Biochemist: This site on BolA-like protein 3, from Ascaridoidea, poses a mixed chemical problem. An antibody has to accommodate charged helices beside strands that offer hydrophobic side chains and backbone hydrogen bonds.

The target sequence is: MLRLRLPRLLTANAHRALCSARSQTEGEKRITKLLQKRFPNATTIDVMDVSSGCGSMYQIVVECDDFKGLPKVRQHRMVTDTLKEEIASMHGVVVETSTPK

The starting antibody Fv is: VH: EVQLLESGGGLVQPGGSLRLSCAASGFDIDDYPTSWVRQAPGKGLEWVSSIVSSDGSTYYADSVKGRFTISRDNSKNTLYLQMNSLRAEDTAVYYCARPGDGDKWVLFEMAVWGQGTTVTVSS VL: QAVLTQPASLSASPGASASLTCTLRSGLNVGSYNIYWYQQKPGSPPQYLLRYFSDLYKQQGSGVPSRFSGSKDASANAGILLISGLQSEDEADYYCMIARGYPLVFGGGTKLTVL

Predicted starting complex, target first:
């Protein structure tokens, strides 16, 4: 079932969310589902196909308490381990990780 | 100080074997995907093999598949390349490399390189 | 046909700009690839310069001067490394690289001479 999400006008800090109103690609949906399973308590999981739907280049943001106290490389490893099969066929991926406020 | 140091190169006859080592310092070898890249004399760069940080999955160039094995020993913080059935065209400087550090992780970049070790395959 | 084609050599004057091309073979679309660039000086290992996917999705390597930049020429199906304000230390071999997962693929390299 296809979900359509419309952007809401928020504070200046929320203008990244404006891009999430478009329909997700099948690749974005699959990656999001894998990350939701691994990080059930994440406050943010944002998966964007930046190759205009080609599935070749992704930007991924995960905000989760599970990262607290870990160096960045370990936080990144937790995400990349979850996506090891998907990454093997990508042309590129950028991963950002953080802890919630 | 983040460093990679290759060793184990040398002169070997065709059909012989050699094991290269890449000692990592300043970071844990199993936290990063790590690659071997070679360069024949006067030639360009050629990717040889990678081992990814996840479950230790390995990948090989077609030119070495079945003859070379990439591995790592986390207790020694060292990456290895076992090279079997060596051929004259395997003559090269062999580098190991890994991605850089930063707030963002970028797949496939090779930002930290060792100084290389030379393999010569000749009769 | 090579996956990536780079001209073997290029010469330019100090203070000028050099535009190094990395052309993808037919059947591949430069618009769907990160183009990674490396510099190598004689007797030294390669050094990562930058990657370029688009103006919104690019990265300069650590310590790499801003006079190095990436772009793409879609009509030529090519990645481009632009070096402005050329200095004598920019004389080096330059390699492009792409990934489609694995394998990783390098171009043949361009020798830049600064005269």
């Amino acid at each position: 079932m296809l979900r359509l999400r419309l952007p809401r006008l928020l504070t200046a800090n929320a203008h990244r969310a404006l891009c999430s109103a478009r329909s997700q690609t099948e690749g974005e949906k699959r990656i999001t589902k894998l990350l939701q399973k691994r990080f059930p308590n994440a406050t943010t999981i944002d998966v964007m196909d930046v190759s205009s739907g080609c599935g070749s280049m992704y930007q991924i943001v995960v905000e989760c308490d599970d990262f607290k106290g870990l160096p960045k490389v370990r936080q990144h490893r937790m995400v990349t381990d979850t996506l090891k099969e998907e990454i093997a066929s990508m042309h590129g991926v950028v991963v950002e990780t953080s802890t919630p406020k | 100080e983040v460093q990679l140091l290759e060793s184990g190169g040398g002169l070997v006859q065709p059909g012989g074997s050699l094991r290269l080592s890449c000692a990592a310092s300043g970071f844990d070898i199993d936290d990063y995907p790590t690659s071997w890249v070679r360069q024949a004399p006067g030639k360009g760069l050629e990717w040889v093999s990678s081992i990814v940080s996840s479950d230790g999955s390995t990948y090989y160039a077609d030119s070495v598949k079945g003859r070379f094995t990439i591995s790592r020993d986390n207790s020694k913080n060292t990456l290895y390349l076992q090279m079997n059935s060596l051929r004259a065209e395997d003559t090269a400087v062999y580098y190991c490399a890994r991605p850089g550090d930063g707030d963002k992780w970028v797949l496939f970049e090779m930002a930290v390189w060792g100084q290389g070790t030379t393999v010569t395959v000749s009769s | 046909q090579a996956v990536l084609t780079q001209p073997a050599s290029l010469s330019a004057s100090p203070g000028a700009s050099a535009s190094l091309t990395c052309t993808l073979r037919s059947g591949l679309n430069v618009g769907s690839y990160n183009i990674y660039w490396y510099q190598q000086k004689p007797g030294s290992p390669p050094q990562y310069l930058l990657r370029y996917f688009s103006d919104l999705y690019k990265q300069q390597g650590s310590g790499v001067p801003s006079r190095f930049s990436g772009s793409k020429d879609a009509s030529a199906n090519a990645g481009i490394l632009l070096i402005s304000g050329l200095q004598s230390e920019d004389e080096a071999d330059y390699y492009c690289m792409i990934a489609r997962g694995y394998p990783l693929v390098f171009g043949g390299g361009t020798k830049l001479t600064v005269l």

Structural biologist: The structures are all predicted, and each outcome comes from comparing modelled interfaces, with nothing measured. Numbering is sequential along each chain. Each round is judged against the reference, the best design so far.

Biochemist: True or false: compared with the starting design, heavy-chain D30K changes predicted binding very little.

Structural biologist: True. Heavy-chain Asp30, in CDR-H1, forms a salt bridge and a backbone hydrogen bond with target Arg77. Lysine loses both and puts a positive charge near target Arg74, while heavy-chain Trp105 loses packing against target Val93 and Val95. The contacts don't explain why this is tolerated. The reference stays.

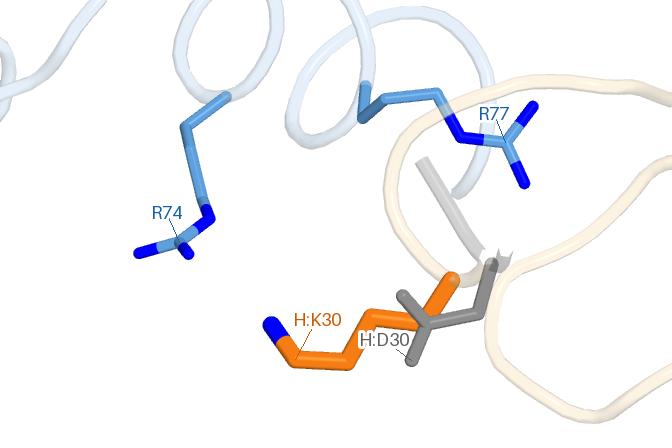
Heavy-chain D30K near target Arg74 and Arg77, with the old side chain gray, the new one orange and target residues blue. Here and below, any dashes link polar atoms that lie close in one sampled model; a bond that most other predictions lack is treated as absent in the text.

Biochemist: Can you tell me whether light-chain Y33T improves or worsens binding?

Structural biologist: Neither; the prediction looks neutral. The CDR-L1 tyrosine rests against target His91, which the shorter threonine hardly reaches. That ring contact seems dispensable, but the swap isn't kept.

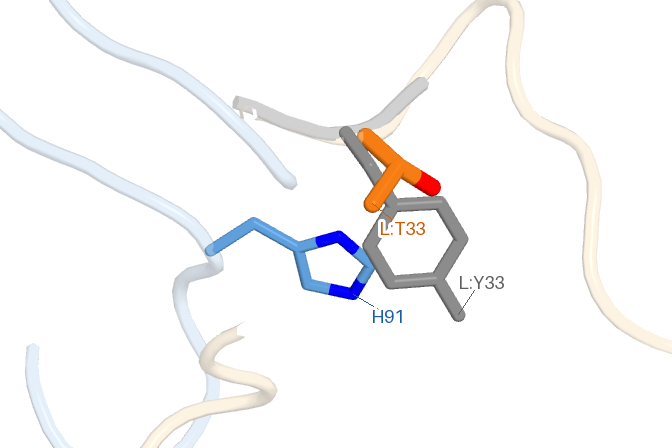
Light-chain Y33T beside target His91.

Biochemist: True or false: heavy-chain S54V with light-chain S32D would boost affinity.

Structural biologist: False; predicted affinity stays level. In CDR-H2, valine trades a backbone hydrogen bond to target Asp81 for packing against target Arg77. In CDR-L1, aspartate keeps serine's backbone bonds to target Ser56 and His91. Heavy-chain Tyr59 and light-chain Tyr102 gain contact with target Ala88, while heavy-chain Trp105 loses target Val93. These changes may cancel, and neither swap is kept.

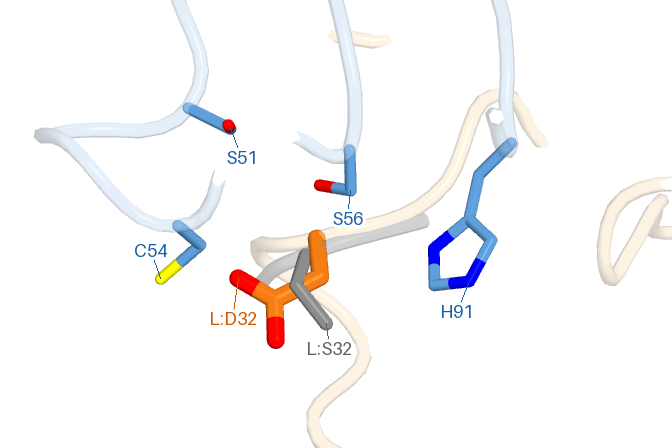
Light-chain S32D with target Ser51, Cys54, Ser56 and His91.

Biochemist: True or false: heavy-chain S53T makes little difference to binding.

Structural biologist: True, as modelled. This CDR-H2 serine only grazes target Asp81. Threonine makes a backbone hydrogen bond to target Arg77 and leans against target Lys84, but the salt bridge from heavy-chain Lys104 to target Glu96 disappears, perhaps offsetting the gain. Serine stays.

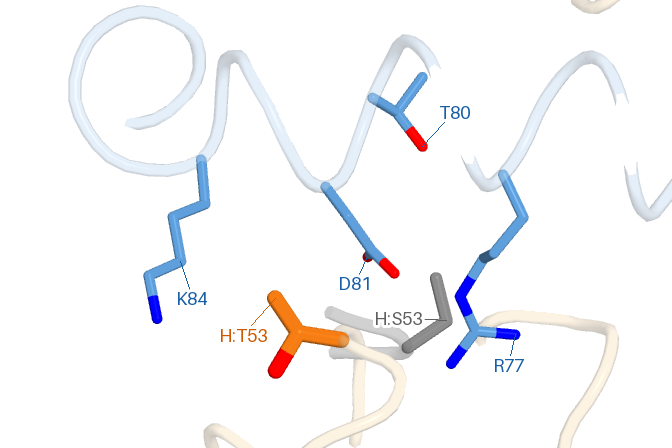
Heavy-chain S53T with target Arg77, Thr80, Asp81 and Lys84.

Biochemist: Do heavy-chain Y32F and S53E together improve or worsen binding?

Structural biologist: Neither, by the prediction. In CDR-H1, phenylalanine covers target Val73 as tyrosine does, so that contact seems to need no hydroxyl. Glutamate reaches further than serine, lying against target Arg77 and hydrogen-bonding to target Thr80, and heavy-chain Trp105 picks up target Ile87. The extra contacts bring no clear benefit, so the reference is unchanged.

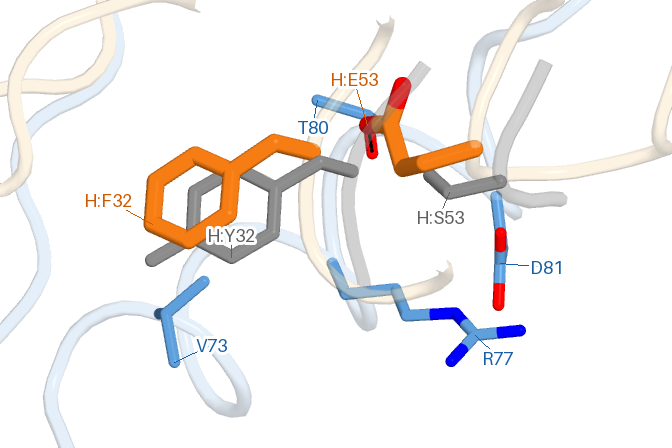
Heavy-chain S53E and Y32F with target Val73, Arg77, Thr80 and Asp81.

Biochemist: True or false: heavy-chain W105Y would raise affinity.

Structural biologist: True, predicted affinity goes up. This CDR-H3 tryptophan sits between the target's helical His76 and Thr80 and its strand residues Val93 and Val95, pairing backbones with Val95. Tyrosine keeps all of that except the Val93 contact. Its smaller ring may fit the space more comfortably, though no new contact accounts for the gain. This becomes the reference.

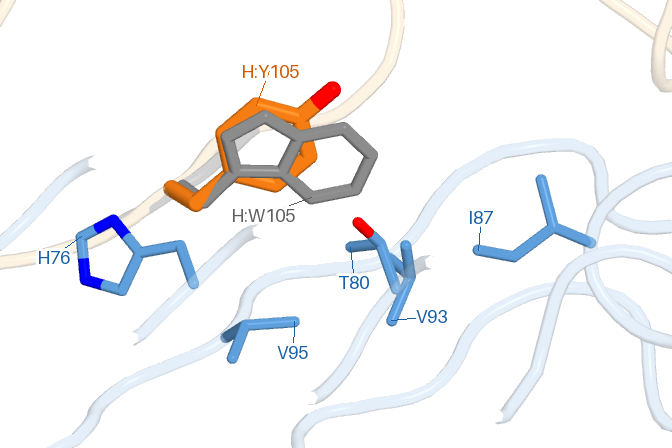
Heavy-chain W105Y among target His76, Thr80, Ile87, Val93 and Val95.

Biochemist: True or false: against that reference, heavy-chain D30S changes binding very little.

Structural biologist: True, in the prediction. Here heavy-chain Asp30 holds target Arg77 only through a backbone hydrogen bond, which serine also makes. As with lysine earlier, the negative charge appears unnecessary. The swap isn't carried forward.

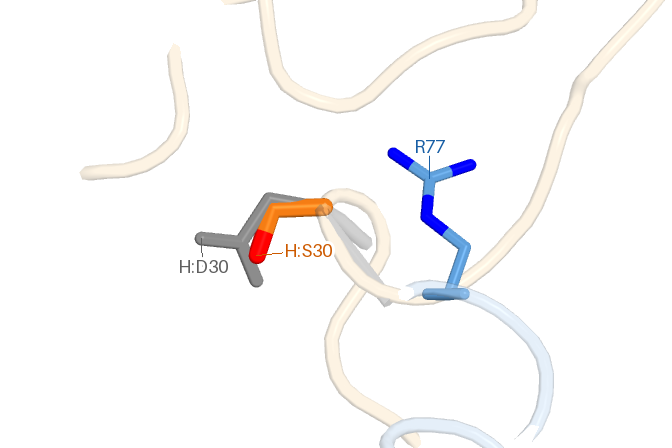
Heavy-chain D30S beside target Arg77.

Biochemist: Can you tell me whether light-chain S32G with A99S improves or worsens binding?

Structural biologist: The pair worsens predicted binding. Glycine preserves the backbone bonds to target Ser56 and His91. In CDR-L3, alanine only brushes target Met90 and His91, whereas serine hydrogen-bonds to the His91 backbone. Contacts also appear elsewhere with target Ala88 and Gly92, so the contacts don't explain the decline. Glycine might loosen its loop, or the new hydroxyl might be costly to bury, but neither swap is isolated. Both are dropped.

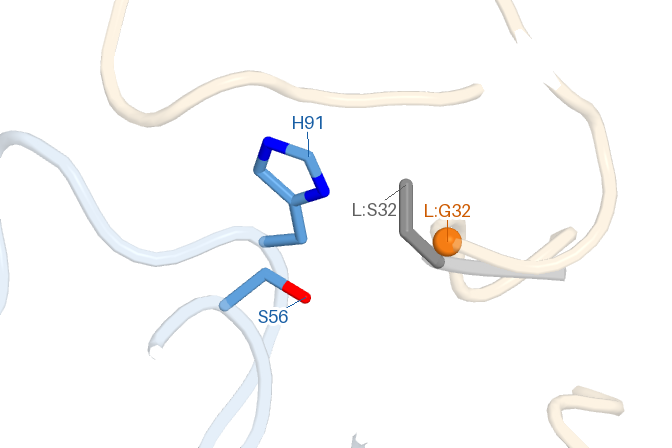
Light-chain S32G with target Ser56 and His91.

Biochemist: True or false: heavy-chain S53G with light-chain S32E would boost affinity.

Structural biologist: True, computed affinity rises. Glutamate retains the backbone bonds to target Ser56 and His91, and its longer side chain reaches target Cys54. The heavy-chain serine skims target Arg77 and Asp81, and glycine skims only Asp81, while nearby heavy-chain Ser57 gains a hydrogen bond to target Lys84. Added packing or a resettled CDR-H2 could be responsible, so neither swap gets sole credit. Both enter the reference.

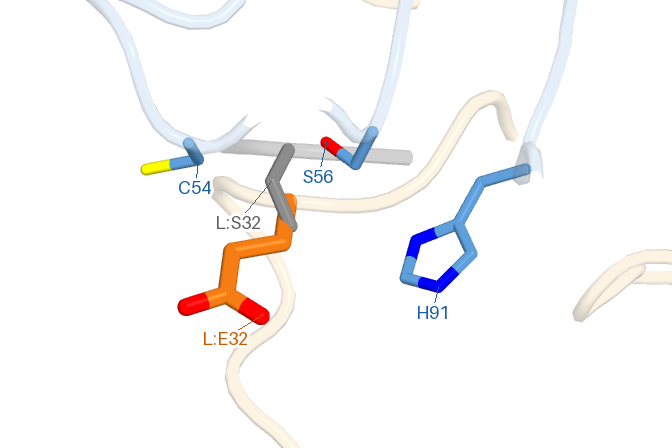
Light-chain S32E with target Cys54, Ser56 and His91.

Biochemist: True or false: heavy-chain Y105W now leaves binding much as it is.

Structural biologist: False; predicted binding deteriorates. Both rings meet target His76, Thr80 and Val95, with the same backbone pairing, so the contacts don't distinguish them. Still, swaps in both directions favor tyrosine, which suggests a better fit between helix and strand. Tyrosine stays.

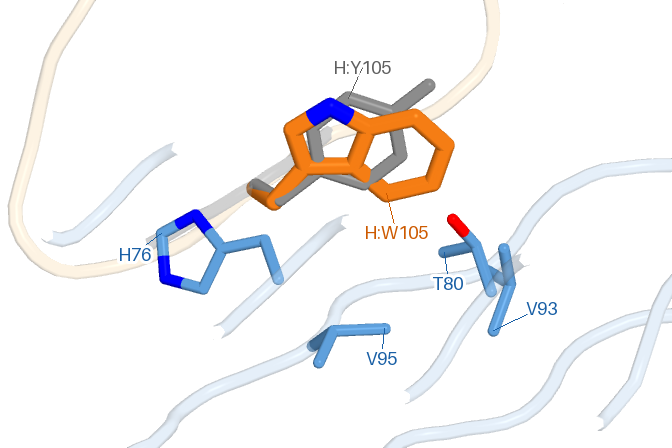
Heavy-chain Y105W among target His76, Thr80, Val93 and Val95.

Biochemist: Does light-chain R100Q improve or worsen binding?

Structural biologist: Neither; it is predicted to be neutral. The CDR-L3 arginine lies against target His91, while glutamine has only glancing contact with target Ala88, Met90 and His91. Neither the charge nor that packing seems essential. The reference keeps arginine.

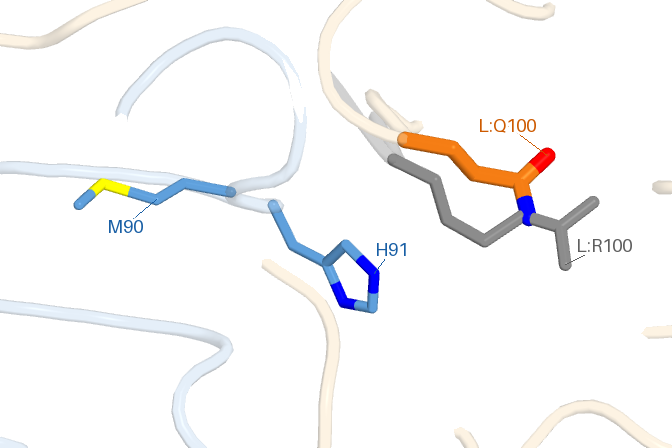
Light-chain R100Q with target Met90 and His91.

Biochemist: True or false: light-chain R51Y would increase affinity.

Structural biologist: True, modelled affinity goes up. This framework arginine scarcely reaches target Met57 and Val94, whereas tyrosine settles against Val94. An uncharged aromatic ring plausibly suits that hydrophobic strand surface better than a charged group that prefers water. The swap joins the reference.

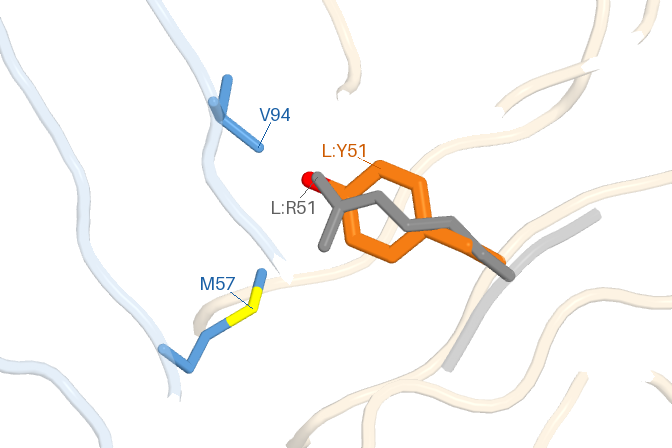
Light-chain R51Y with target Met57 and Val94.

Biochemist: True or false: heavy-chain P33L changes binding very little.

Structural biologist: True, as computed. Neither residue at this CDR-H1 position keeps in contact with the target. Heavy-chain Asp30 regains its salt bridge to target Arg77, but packing is lost between heavy-chain Asp31 and target Arg74, and between heavy-chain Tyr105 and target Val95. Those shifts may balance. Proline stays.

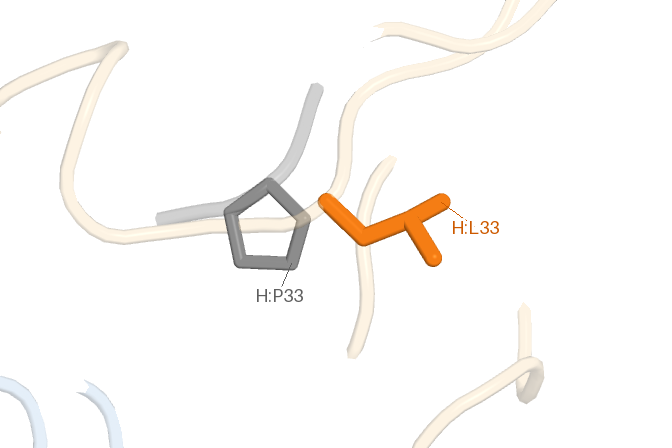
Close-up of heavy-chain P33L.

Biochemist: Can you tell me whether heavy-chain G100D helps or hurts binding?

Structural biologist: Neither; predicted binding is about the same. Neither glycine nor aspartate engages the target consistently from this part of CDR-H3, so there seems to be room for a side chain but nothing for it to grip. The reference stands.

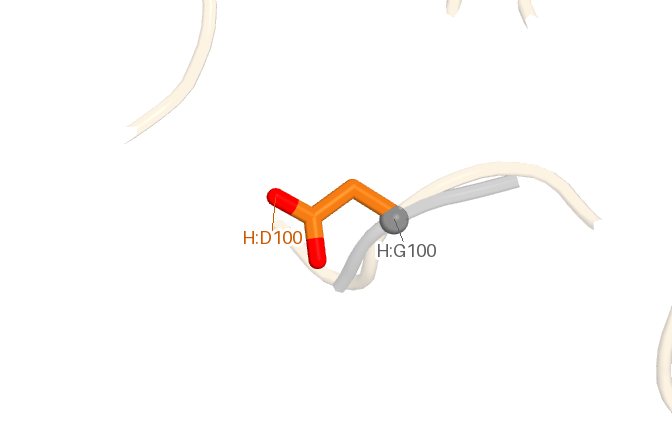
Close-up of heavy-chain G100D.

Biochemist: True or false: light-chain G101D would boost affinity.

Structural biologist: False; predicted affinity falls sharply. This CDR-L3 glycine forms a backbone-to-backbone hydrogen bond with target Met90. Aspartate loses it and rests against target Ala88 instead. Having no side chain, glycine probably allows a close approach or a backbone shape that aspartate cannot match. Glycine is retained.

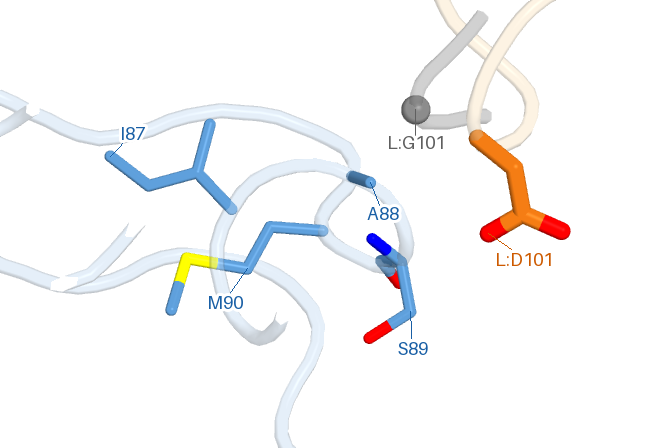
Light-chain G101D with target Ile87, Ala88, Ser89 and Met90.

Biochemist: True or false: light-chain P103V has little effect on binding.

Structural biologist: False; predicted binding improves. Neither residue has a lasting target contact, but neighbouring light-chain Tyr102 now nestles against target Lys84 and Ile87 and hydrogen-bonds to the Lys84 backbone. Removing proline's constraint may let CDR-L3 reposition that ring. The gain comes even though heavy-chain Phe108 loses its packing with target His91, and light-chain Tyr51 with target Val94. This is the new reference.

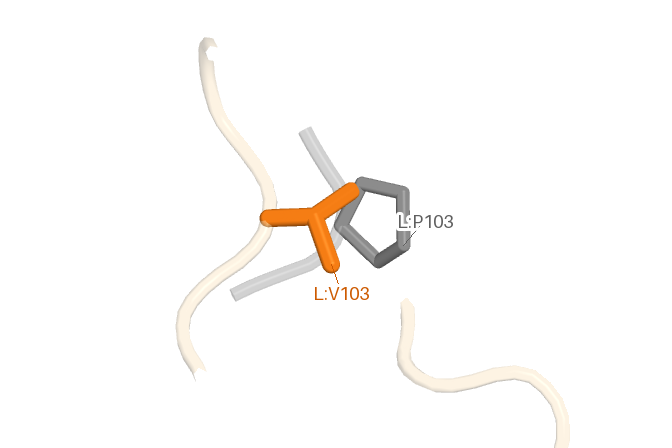
Close-up of light-chain P103V.

Biochemist: Does light-chain F53W improve or worsen binding?

Structural biologist: Neither; it looks neutral in the prediction. The CDR-L2 phenylalanine covers target Val50, Ser51 and Met57. Tryptophan keeps those, adds target Ser56 and hydrogen-bonds to the Val50 backbone. However, light-chain Glu32 loses its hold on target Cys54 and Ser56, so the larger ring may gain at a neighbour's expense. Phenylalanine stays.

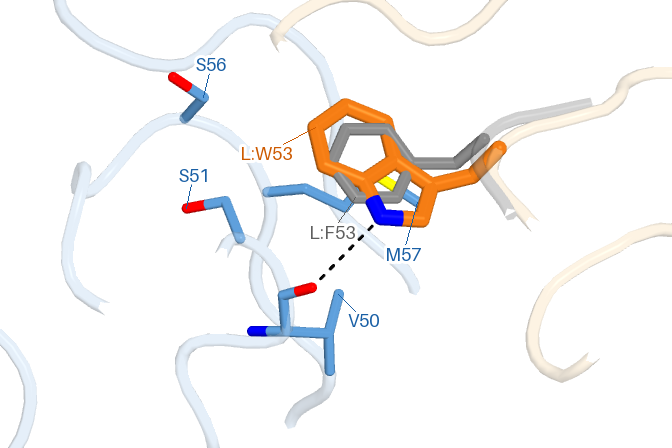
Light-chain F53W with target Val50, Ser51, Ser56 and Met57.

Biochemist: Which design comes out best overall?

Structural biologist: The one carrying heavy-chain S53G and W105Y with light-chain S32E, R51Y and P103V. Its predicted binding is far better than the starting design's, and its interface is modelled with confidence.

Its sequence is: VH: EVQLLESGGGLVQPGGSLRLSCAASGFDIDDYPTSWVRQAPGKGLEWVSSIVGSDGSTYYADSVKGRFTISRDNSKNTLYLQMNSLRAEDTAVYYCARPGDGDKYVLFEMAVWGQGTTVTVSS VL: QAVLTQPASLSASPGASASLTCTLRSGLNVGEYNIYWYQQKPGSPPQYLLYYFSDLYKQQGSGVPSRFSGSKDASANAGILLISGLQSEDEADYYCMIARGYVLVFGGGTKLTVL

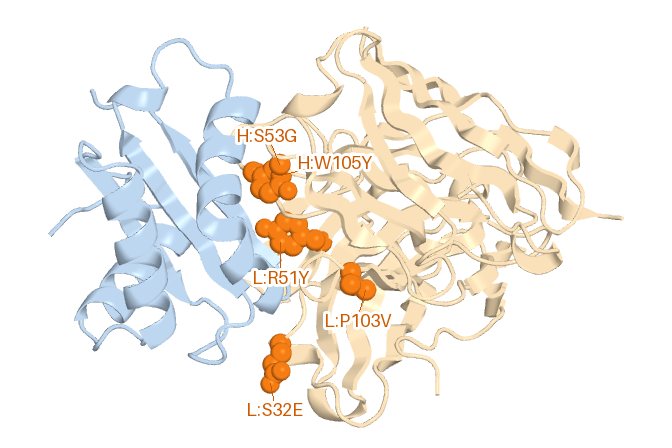
The whole final complex, with the target pale blue, the binder pale orange and side chains that differ from the start as orange spheres.

Biochemist: So what does this target want from a binder?

Structural biologist: The predictions favor backbone pairing supported by well-fitted side chains. Heavy-chain Tyr105 and Leu107 pair with the target strand at Val95 and Val93 while their side chains reach the helical surface. Light-chain Gly101 pairs with target Met90, and valine is preferred to proline at light-chain 103, apparently helping the adjacent tyrosine reach target Lys84 and Ile87. Tyrosine is preferred to arginine at light-chain 51, although its packing against target Val94 doesn't persist. Light-chain Glu32 and heavy-chain Gly53 are favored as a pair.

Around that core, aromatic light-chain Phe53 and Tyr57 cover target Val50. Acidic heavy-chain Asp28 and Asp31 meet the target's Arg74 and Arg77 patch, and heavy-chain Asp55 meets target Lys84, though no swap tests those acids.

The predictions argue most strongly against aspartate at light-chain 101, and also against tryptophan at heavy-chain 105 and the combination of light-chain Gly32 and Ser99. Heavy-chain 30 and light-chain 33 and 100 look tolerant, and extra contacts alone don't reliably improve predicted binding.